The target is a bacterial mRNA interferase.

Target sequence: MVVKYTPKQKDIVYVDFNPTKGHEQKGYRPAVVISTDTFNKFTKMVIVCPITSNTKEFPTHYLLKETKQVTGSVLCEHIRSIDYEDRKVKFVEKMTDNDFSYVMSLLEACLSE

Starting minibinder sequence: DEESLEKAKRILRKKFGDEDPEVEERFIRALQNMEKKAEEGDPDEFRKALKKFQALVDEAAEKNPSARVAFLLALYTFILALAKRS

Predicted complex (target, then binder):
């Protein structure tokens, strides 16, 4: 009866980061889906960046500007791959193209020089 | 697919260069194994290979947290090329 949510690019979701290594006190947290729908379906995984309410300035953190429900900063350097079939993942809202383009720019900057 | 593998190699080499050639080589072999399993058409074996790559990423990131970005973007690039072929 439960409809399984399949994450899509630019979705902001809650996901459990801790089932094997994290602690429950840090577990269920918001994140943005970076990977395309093609990747997600092909691999049954998602690549995500966590979002923290700690908005202290840092070069690889992007402060969200246009979200309606989630506030905070995207931690681009904490990018992770997650097997979404083995975890509870809940949709919250879709990130705007404007916020997302800045997140992608920071990720690309991590690869350059 | 040589083009996909070469692009993934470039990402890994830019991040690790000459300092960790054994790490780079292990990741390249893992990508090649993933490609082989995808071509064989067994989704369970492909997912096993993918999880092994993920474990290697986690191991490398413990020593060098910035390595996670490079390896995941290399994986991302490689997988998109594989999906395009099917």
């Amino acid at each position: 009866m439960v409809v399984k949510y399949t994450p899509k690019q630019k979705d902001i979701v809650y996901v459990d980061f801790n089932p094997t290594k994290g602690h429950e006190q840090k577990g269920y947290r918001p994140a943005v889906v970076i990977s395309t729908d093609t990747f997600n379906k092909f691999t049954k995984m998602v690549i995500v960046c966590p979002i923290t309410s700690n908005t202290k300035e840092f070069p690889t953190h992007y402060l969200l500007k246009e979200t309606k429900q989630v506030t905070g900063s995207v931690l681009c350097e904490h990018i992770r791959s997650i097997d979404y079939e083995d975890r509870k993942v809940k949709f919250v809202e879709k990130m705007t193209d404007n916020d997302f383009s800045y997140v992608m720019s920071l990720l690309e900057a991590c690869l350059s020089e | 697919d040589e083009e996909s593998l070469e692009k993934a190699k470039r990402i890994l080499r830019k991040k690790f260069g000459d300092e960790d050639p054994e790490v780079e080589e292990r990741f390249i072999r893992a990508l090649q194994n993933m490609e082989k399993k995808a071509e064989e058409g067994d989704p369970d074996e492909f997912r096993k290979a993918l999880k092994k790559f993920q474990a290697l990423v986690d191991e490398a990131a413990e020593k060098n947290p910035s390595a996670r970005v490079a390896f995941l973007l290399a994986l991302y690039t490689f997988i998109l090329a594989l999906a395009k072929r099917s």

Every structure and effect described here comes from computational prediction, and no binding was measured.

## Variant 1

Arg47Glu, in the binder's third helix, is predicted to leave the stability of the complex about where it was. The arginine hydrogen-bonds to the backbone of target Thr43 and rests against Lys44, whereas glutamate makes no lasting contact. Those interactions appear dispensable, and the starting design is kept.

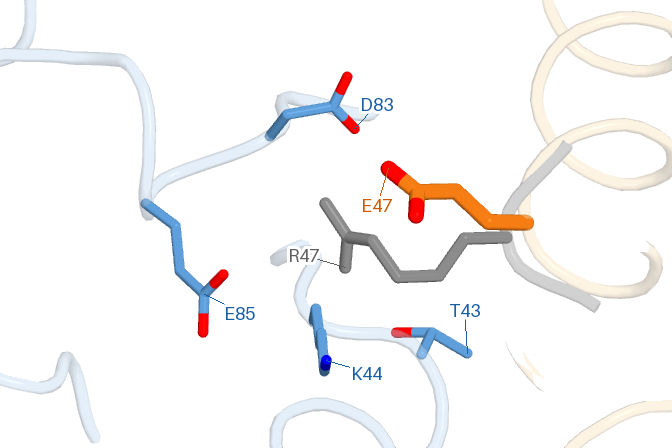
Arg47Glu near target Thr43 and Lys44, with the old side chain gray, the new one orange and target residues blue. These views use one predicted model apiece and draw its polar contacts as dashes; a bond that most other predictions lack is treated as absent in the text.

## Variant 2

Val69Met + Leu73Val, both in the fourth helix, also makes little predicted difference. Methionine keeps valine's contacts with target Ile79 and Cys110 and trades Glu77 for Leu107 and Leu111, while position 73 still meets Leu111. Rearranging the hydrophobic packing this way brings no evident gain, so neither change is retained.

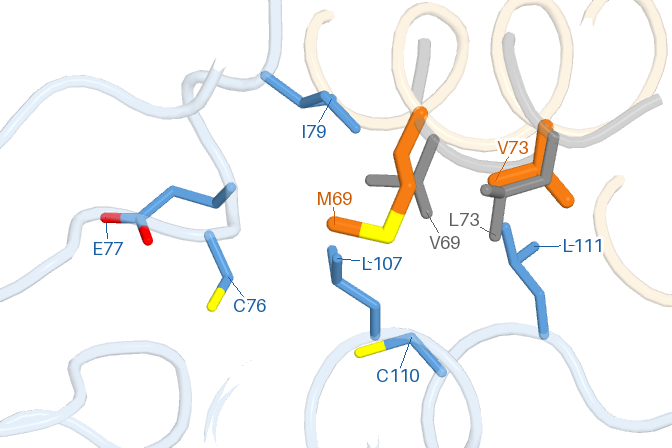
Val69Met + Leu73Val beside target Ile79, Leu107, Cys110 and Leu111.

## Variant 3

Lys14Leu + Lys15Trp, in the first helix, is predicted to destabilize the complex severely. Originally, Lys14 lies against target Ser112 and Lys15 hydrogen-bonds to the backbone of Cys110. The variant cannot be placed reliably on the target. Hydrophobic side chains may suit the target's C-terminal end poorly, though the two effects cannot be separated.

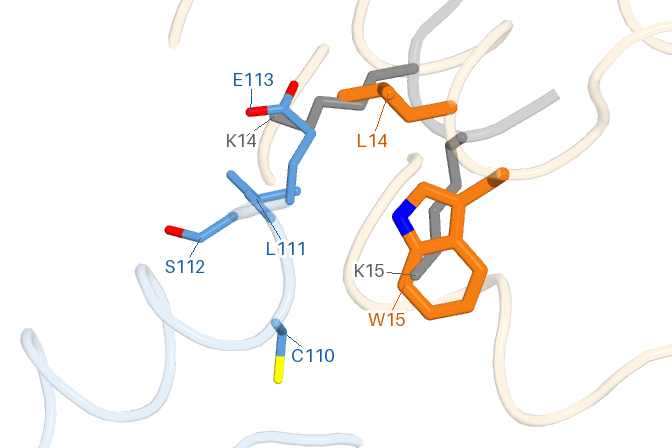
Lys14Leu + Lys15Trp near target Cys110, Leu111, Ser112 and Glu113.

## Variant 4

Tyr76Trp, in the fourth helix, is predicted to stabilize the complex. Tyrosine packs against target Ser35, Thr36, Phe39 and Ile47 and hydrogen-bonds to the Thr36 backbone. Tryptophan keeps that packing, still bonds to Thr36 and also reaches Ile34 and Met104, while binder Leu72 gains contact with Ile47. Broader packing with a hydrogen bond preserved probably explains the gain. This becomes the best design so far.

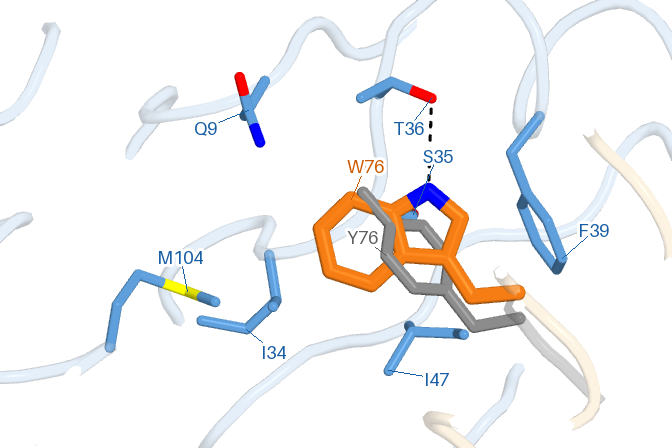
Tyr76Trp among target Ile34, Ser35, Thr36, Phe39, Ile47 and Met104.

## Variant 5

With Lys51Glu in the third helix, the prediction is a strongly destabilized complex. The lysine forms a salt bridge with target Asp83, and the variant has no dependable binding pose. Reversing the charge probably turns attraction into repulsion beside target Asp83 and Asp86. Lys51 stays.

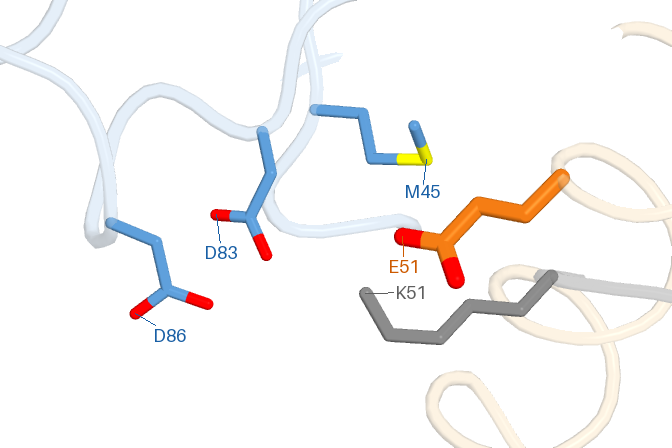
Lys51Glu near target Met45, Asp83 and Asp86.

## Variant 6

Lys15Phe is predicted to destabilize the complex relative to the best design so far. There, Lys15 donates a hydrogen bond to the backbone of target Glu113. Phenylalanine cannot do so and finds no stable contact instead, which suggests that this position needs a polar donor.

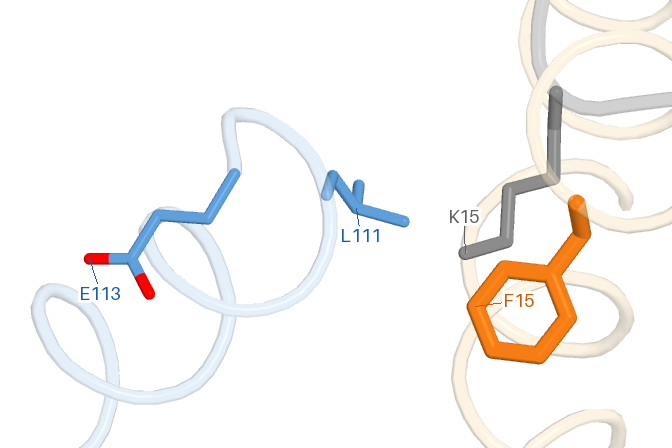
Lys15Phe near target Leu111 and Glu113.

## Variant 7

A large predicted destabilization follows Arg68Ile + Ala83Gly, both in the fourth helix. Arg68 packs against target Ile79, despite the like charge of nearby Arg80, and Ala83 sits on target Phe42. In the variant the binder changes pose, with isoleucine only grazing Glu77 and glycine holding no contact. Lost packing at either site, or glycine's tendency to weaken helices, could be responsible.

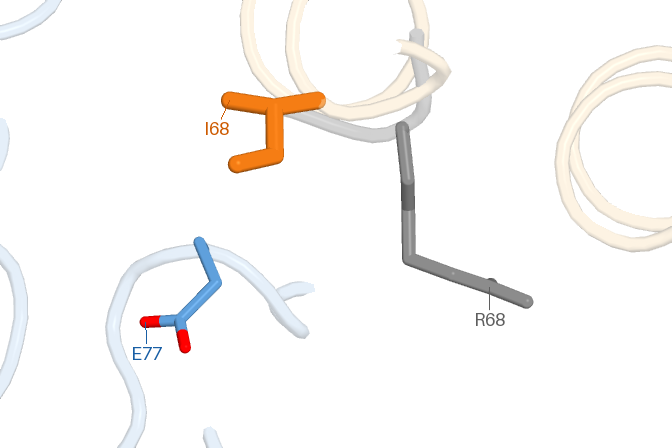
Arg68Ile near target Glu77, with the old binder superposed on the new pose.

## Variant 8

Ala70Val + Trp76Ala is predicted to make the complex less stable. Binder Ala70 only brushes target Leu111, and valine has no persistent contact. Alanine at 76 gives up the tryptophan's packing and its bond to target Thr36, ending up marginally against Leu111 in a different pose. Position 76 is the likelier cause, although it is not tested alone.

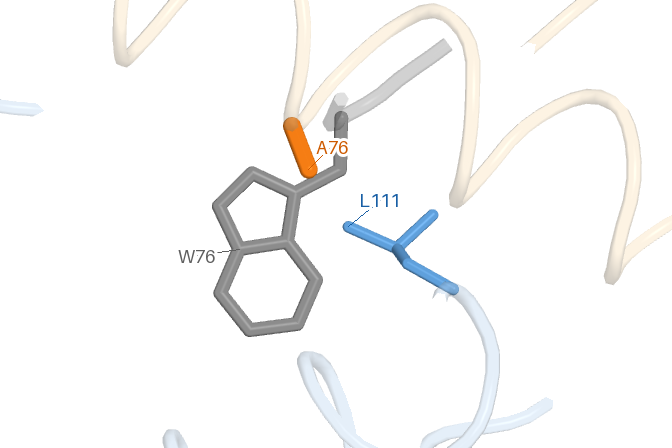
Trp76Ala near target Leu111, with the old binder superposed on the new pose.

## Variant 9

Leu80Asp, one turn along from position 76, is predicted to stabilize the complex. Leucine packs against target Thr38 and Phe39, whereas aspartate lies against Thr36 and hydrogen-bonds to it. Elsewhere, binder Leu73 gains target Leu107 and binder Ile79 loses target Thr43. This threonine-bearing edge seems to reward a hydrogen-bond acceptor more than hydrophobic bulk. Asp80 joins Trp76 in the best design so far.

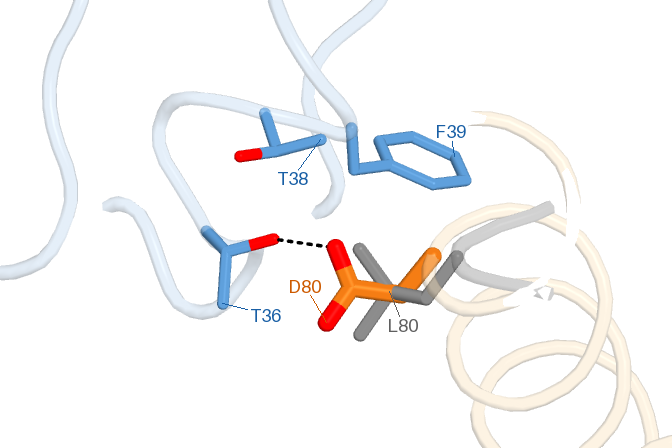
Leu80Asp beside target Thr36, Thr38 and Phe39.

## Variant 10

For Glu19Arg + Trp76Asp, the prediction is a further stabilization. Position 19, in the first helix, has no lasting target contact before or after. Aspartate at 76 gives up target Ile34 and Met104 but keeps Ser35 and Phe39, and hydrogen-bonds to both the backbone and the side chain of Thr36. Binder Lys15 also gains a bond to the Glu113 backbone.

Closer polar pairing may outweigh the lost bulk, but Arg19 could also contribute through its charge. Both changes are carried forward.

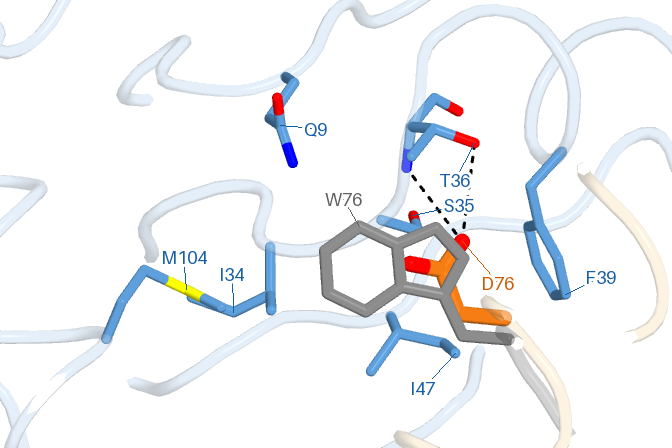
Trp76Asp among target Ile34, Ser35, Thr36, Phe39 and Met104.

## Variant 11

Asp44Ala, in the third helix, has essentially no predicted effect on stability. Neither side chain engages the target consistently, as expected of a position outside the interface. The best design so far is unchanged.

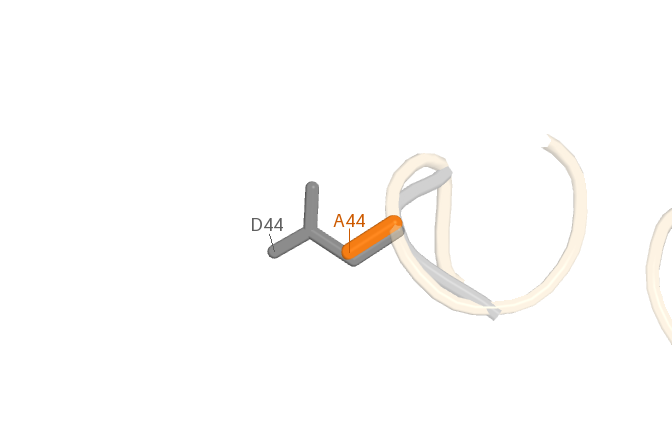
Asp44Ala, with no target residue close enough to be drawn.

## Variant 12

Together, Asp76Met + Asp80Ser are predicted to destabilize the complex. Methionine packs against target Ile34, Ser35 and Phe39, and serine makes only glancing contact with Thr36. Neither preserves the aspartates' hydrogen bonds to Thr36, and binder Lys15 loses its bond to Cys110. Hydrophobic contact apparently cannot replace the polar attachment at Thr36.

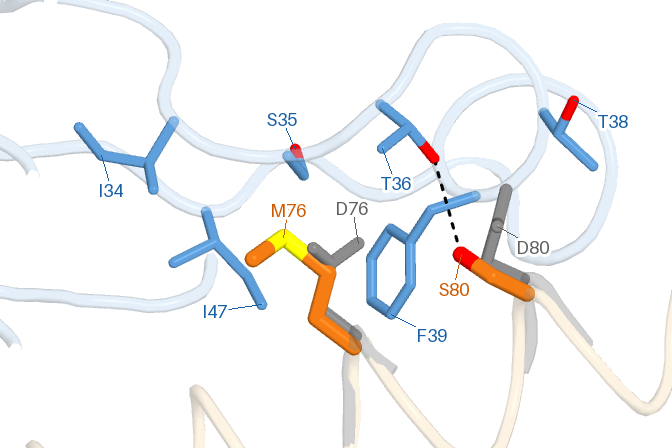
Asp76Met + Asp80Ser near target Ile34, Ser35, Thr36 and Phe39.

## Variant 13

Gln54Asn + Asp76Thr lowers the predicted stability. Gln54, in the third helix, packs against target Met45 and hydrogen-bonds to Ser81, but the shorter asparagine scarcely reaches either. Threonine at 76 loses the bonds to target Thr36 and only skims Phe39 and Ile47. The salt bridge from binder Lys51 also disappears. Inadequate reach at either changed position could account for the result.

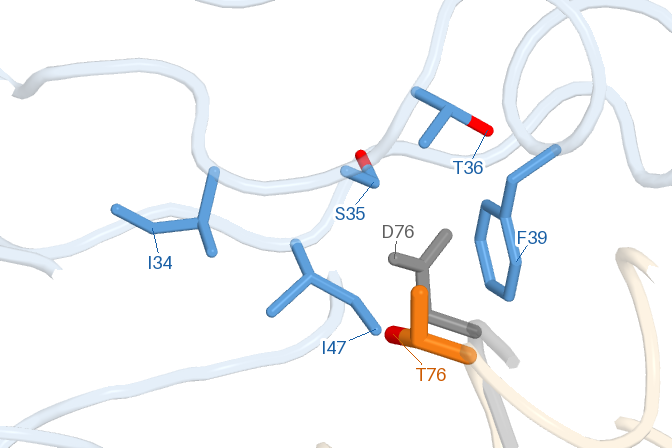
Asp76Thr near target Thr36, Phe39 and Ile47.

## Variant 14

Leu50Gln + Arg68Asp is predicted to destabilize the complex. Leu50, in the third helix, contacts target Thr43 and Met45, while glutamine keeps only Thr43. Aspartate at 68 removes the like-charge pairing with target Arg80, but forms no salt bridge and gives up the arginine's packing on Ile79 and Arg80. Binder Arg47, Lys51 and Gln54 lose contacts too. Any electrostatic benefit seems to be outweighed by these losses.

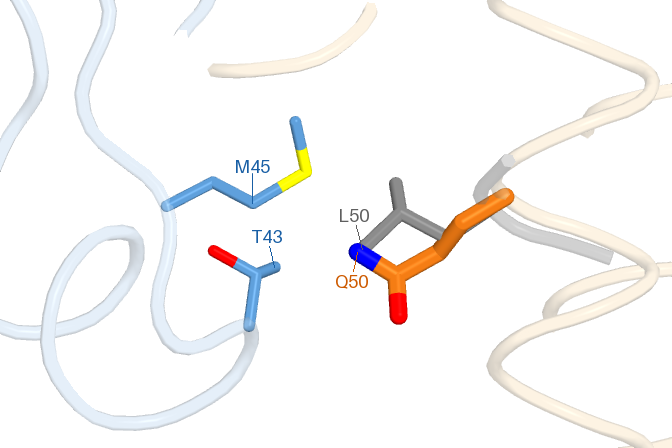
Leu50Gln beside target Thr43 and Met45.

## Variant 15

Lys14Glu leaves the complex less stable in the prediction. In the best design so far, Lys14 forms a salt bridge with target Glu108 and packs against Leu111. Glutamate maintains neither contact, plausibly because the target's acidic C-terminal region repels it. The lysine is kept.

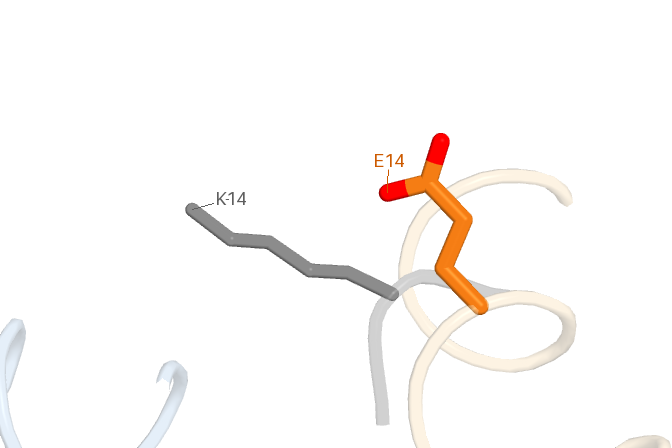
Lys14Glu with the old binder superposed on the new pose and no target residue close enough to be drawn.

## Variant 16

Pro43Glu, in the third helix, is predicted to be roughly neutral. Proline has no regular target contact, and glutamate only just reaches target Lys44. The opposite charges are probably too loosely paired to matter, and the change is not adopted.

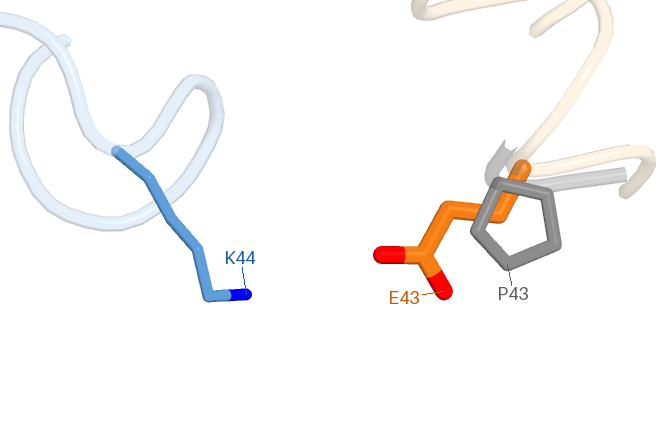
Pro43Glu near target Lys44.

## Variant 17

Val69Thr + Phe71Thr, both in the fourth helix, is predicted to stabilize the complex. Threonine at 69 keeps valine's contacts with target Leu107 and Cys110 but loses Ile79, and position 71 stays clear of the target. Elsewhere, binder Arg19 gains a hydrogen bond to the Glu113 backbone and Asp80 gains one to Thr38, while Lys14 loses its salt bridge.

The local contacts do not explain the gain, which may come from a small adjustment in how the binder sits. Both changes enter the best design so far.

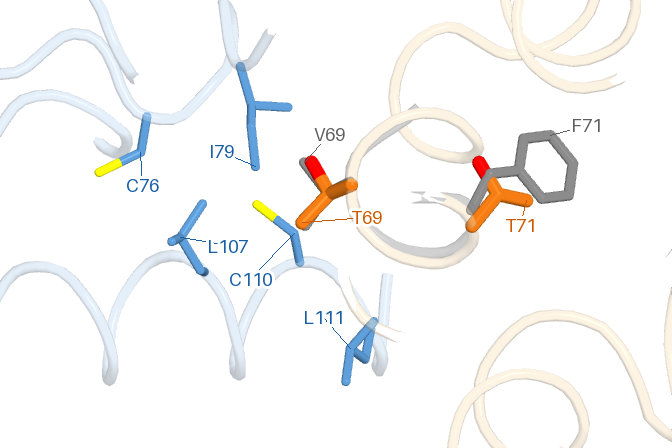
Val69Thr + Phe71Thr near target Ile79, Leu107 and Cys110.

## Variant 18

Asp76Asn neither stabilizes nor destabilizes the predicted complex appreciably. Asparagine keeps the packing on target Ser35 and Phe39 and the bond to the Thr36 backbone. The bond to the Thr36 side chain is lost, as are those from binder Lys15 to Cys110 and Asp80 to Thr38. Shape and backbone bonding therefore seem more important at 76 than negative charge. Asp76 stays.

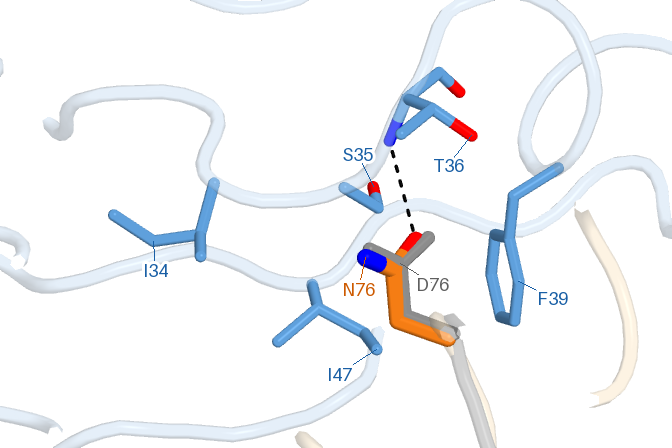
Asp76Asn beside target Ser35, Thr36 and Phe39.

## What the predictions favor

The best design overall is variant 17, which carries Glu19Arg + Val69Thr + Phe71Thr + Tyr76Asp + Leu80Asp. Its interface is modelled with confidence, and it is predicted to form a much more stable complex than the starting design.

Final sequence: DEESLEKAKRILRKKFGDRDPEVEERFIRALQNMEKKAEEGDPDEFRKALKKFQALVDEAAEKNPSARTATLLALDTFIDALAKRS

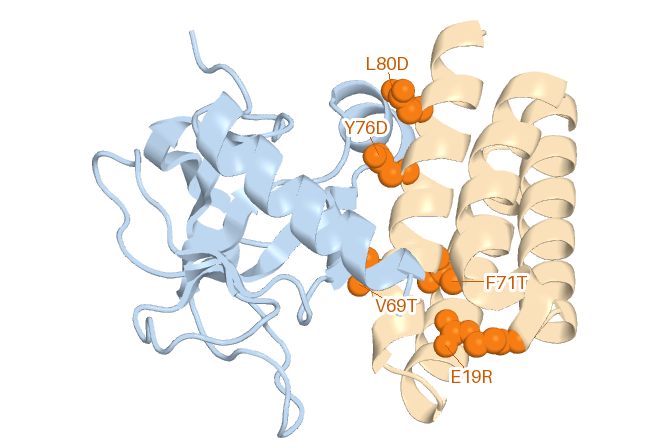
The final complex, with the target pale blue, the binder pale orange and side chains that differ from the start as orange spheres.

The predictions favor a fourth helix that hydrogen-bonds to target Thr36. Aspartate or asparagine suits binder position 76, and tryptophan, which also bonds there, improves on tyrosine. Alanine, methionine and threonine lose that bond and appear only in less stable designs, though always alongside another change. At 80, aspartate is preferred to leucine and can engage both Thr36 and Thr38.

The surrounding packing is largely hydrophobic. Binder Phe46, Leu75, Ile79 and Ala83 cover target Phe39 and Phe42, binder Leu50 meets Thr43 and Met45, and binder Leu72 rests on Ile47, Ile79 and Arg80. Most of these are not tested individually. Position 69 accepts valine, methionine or threonine near target Leu107 and Cys110.

At the edges, the predictions favor long polar or basic side chains: binder Lys14, Lys15 and Arg19 at the target's C-terminal end, Gln54 reaching target Ser81, and Arg68 lying on target Ile79. The evidence for positions 19, 54 and 68 comes only from paired changes. The single changes most clearly worth avoiding are glutamate at 14 or 51 and phenylalanine at 15, even though the final model retains no salt bridge from either Lys14 or Lys51. Binder positions 43, 44 and 47 tolerate the replacements tried, with little predicted effect.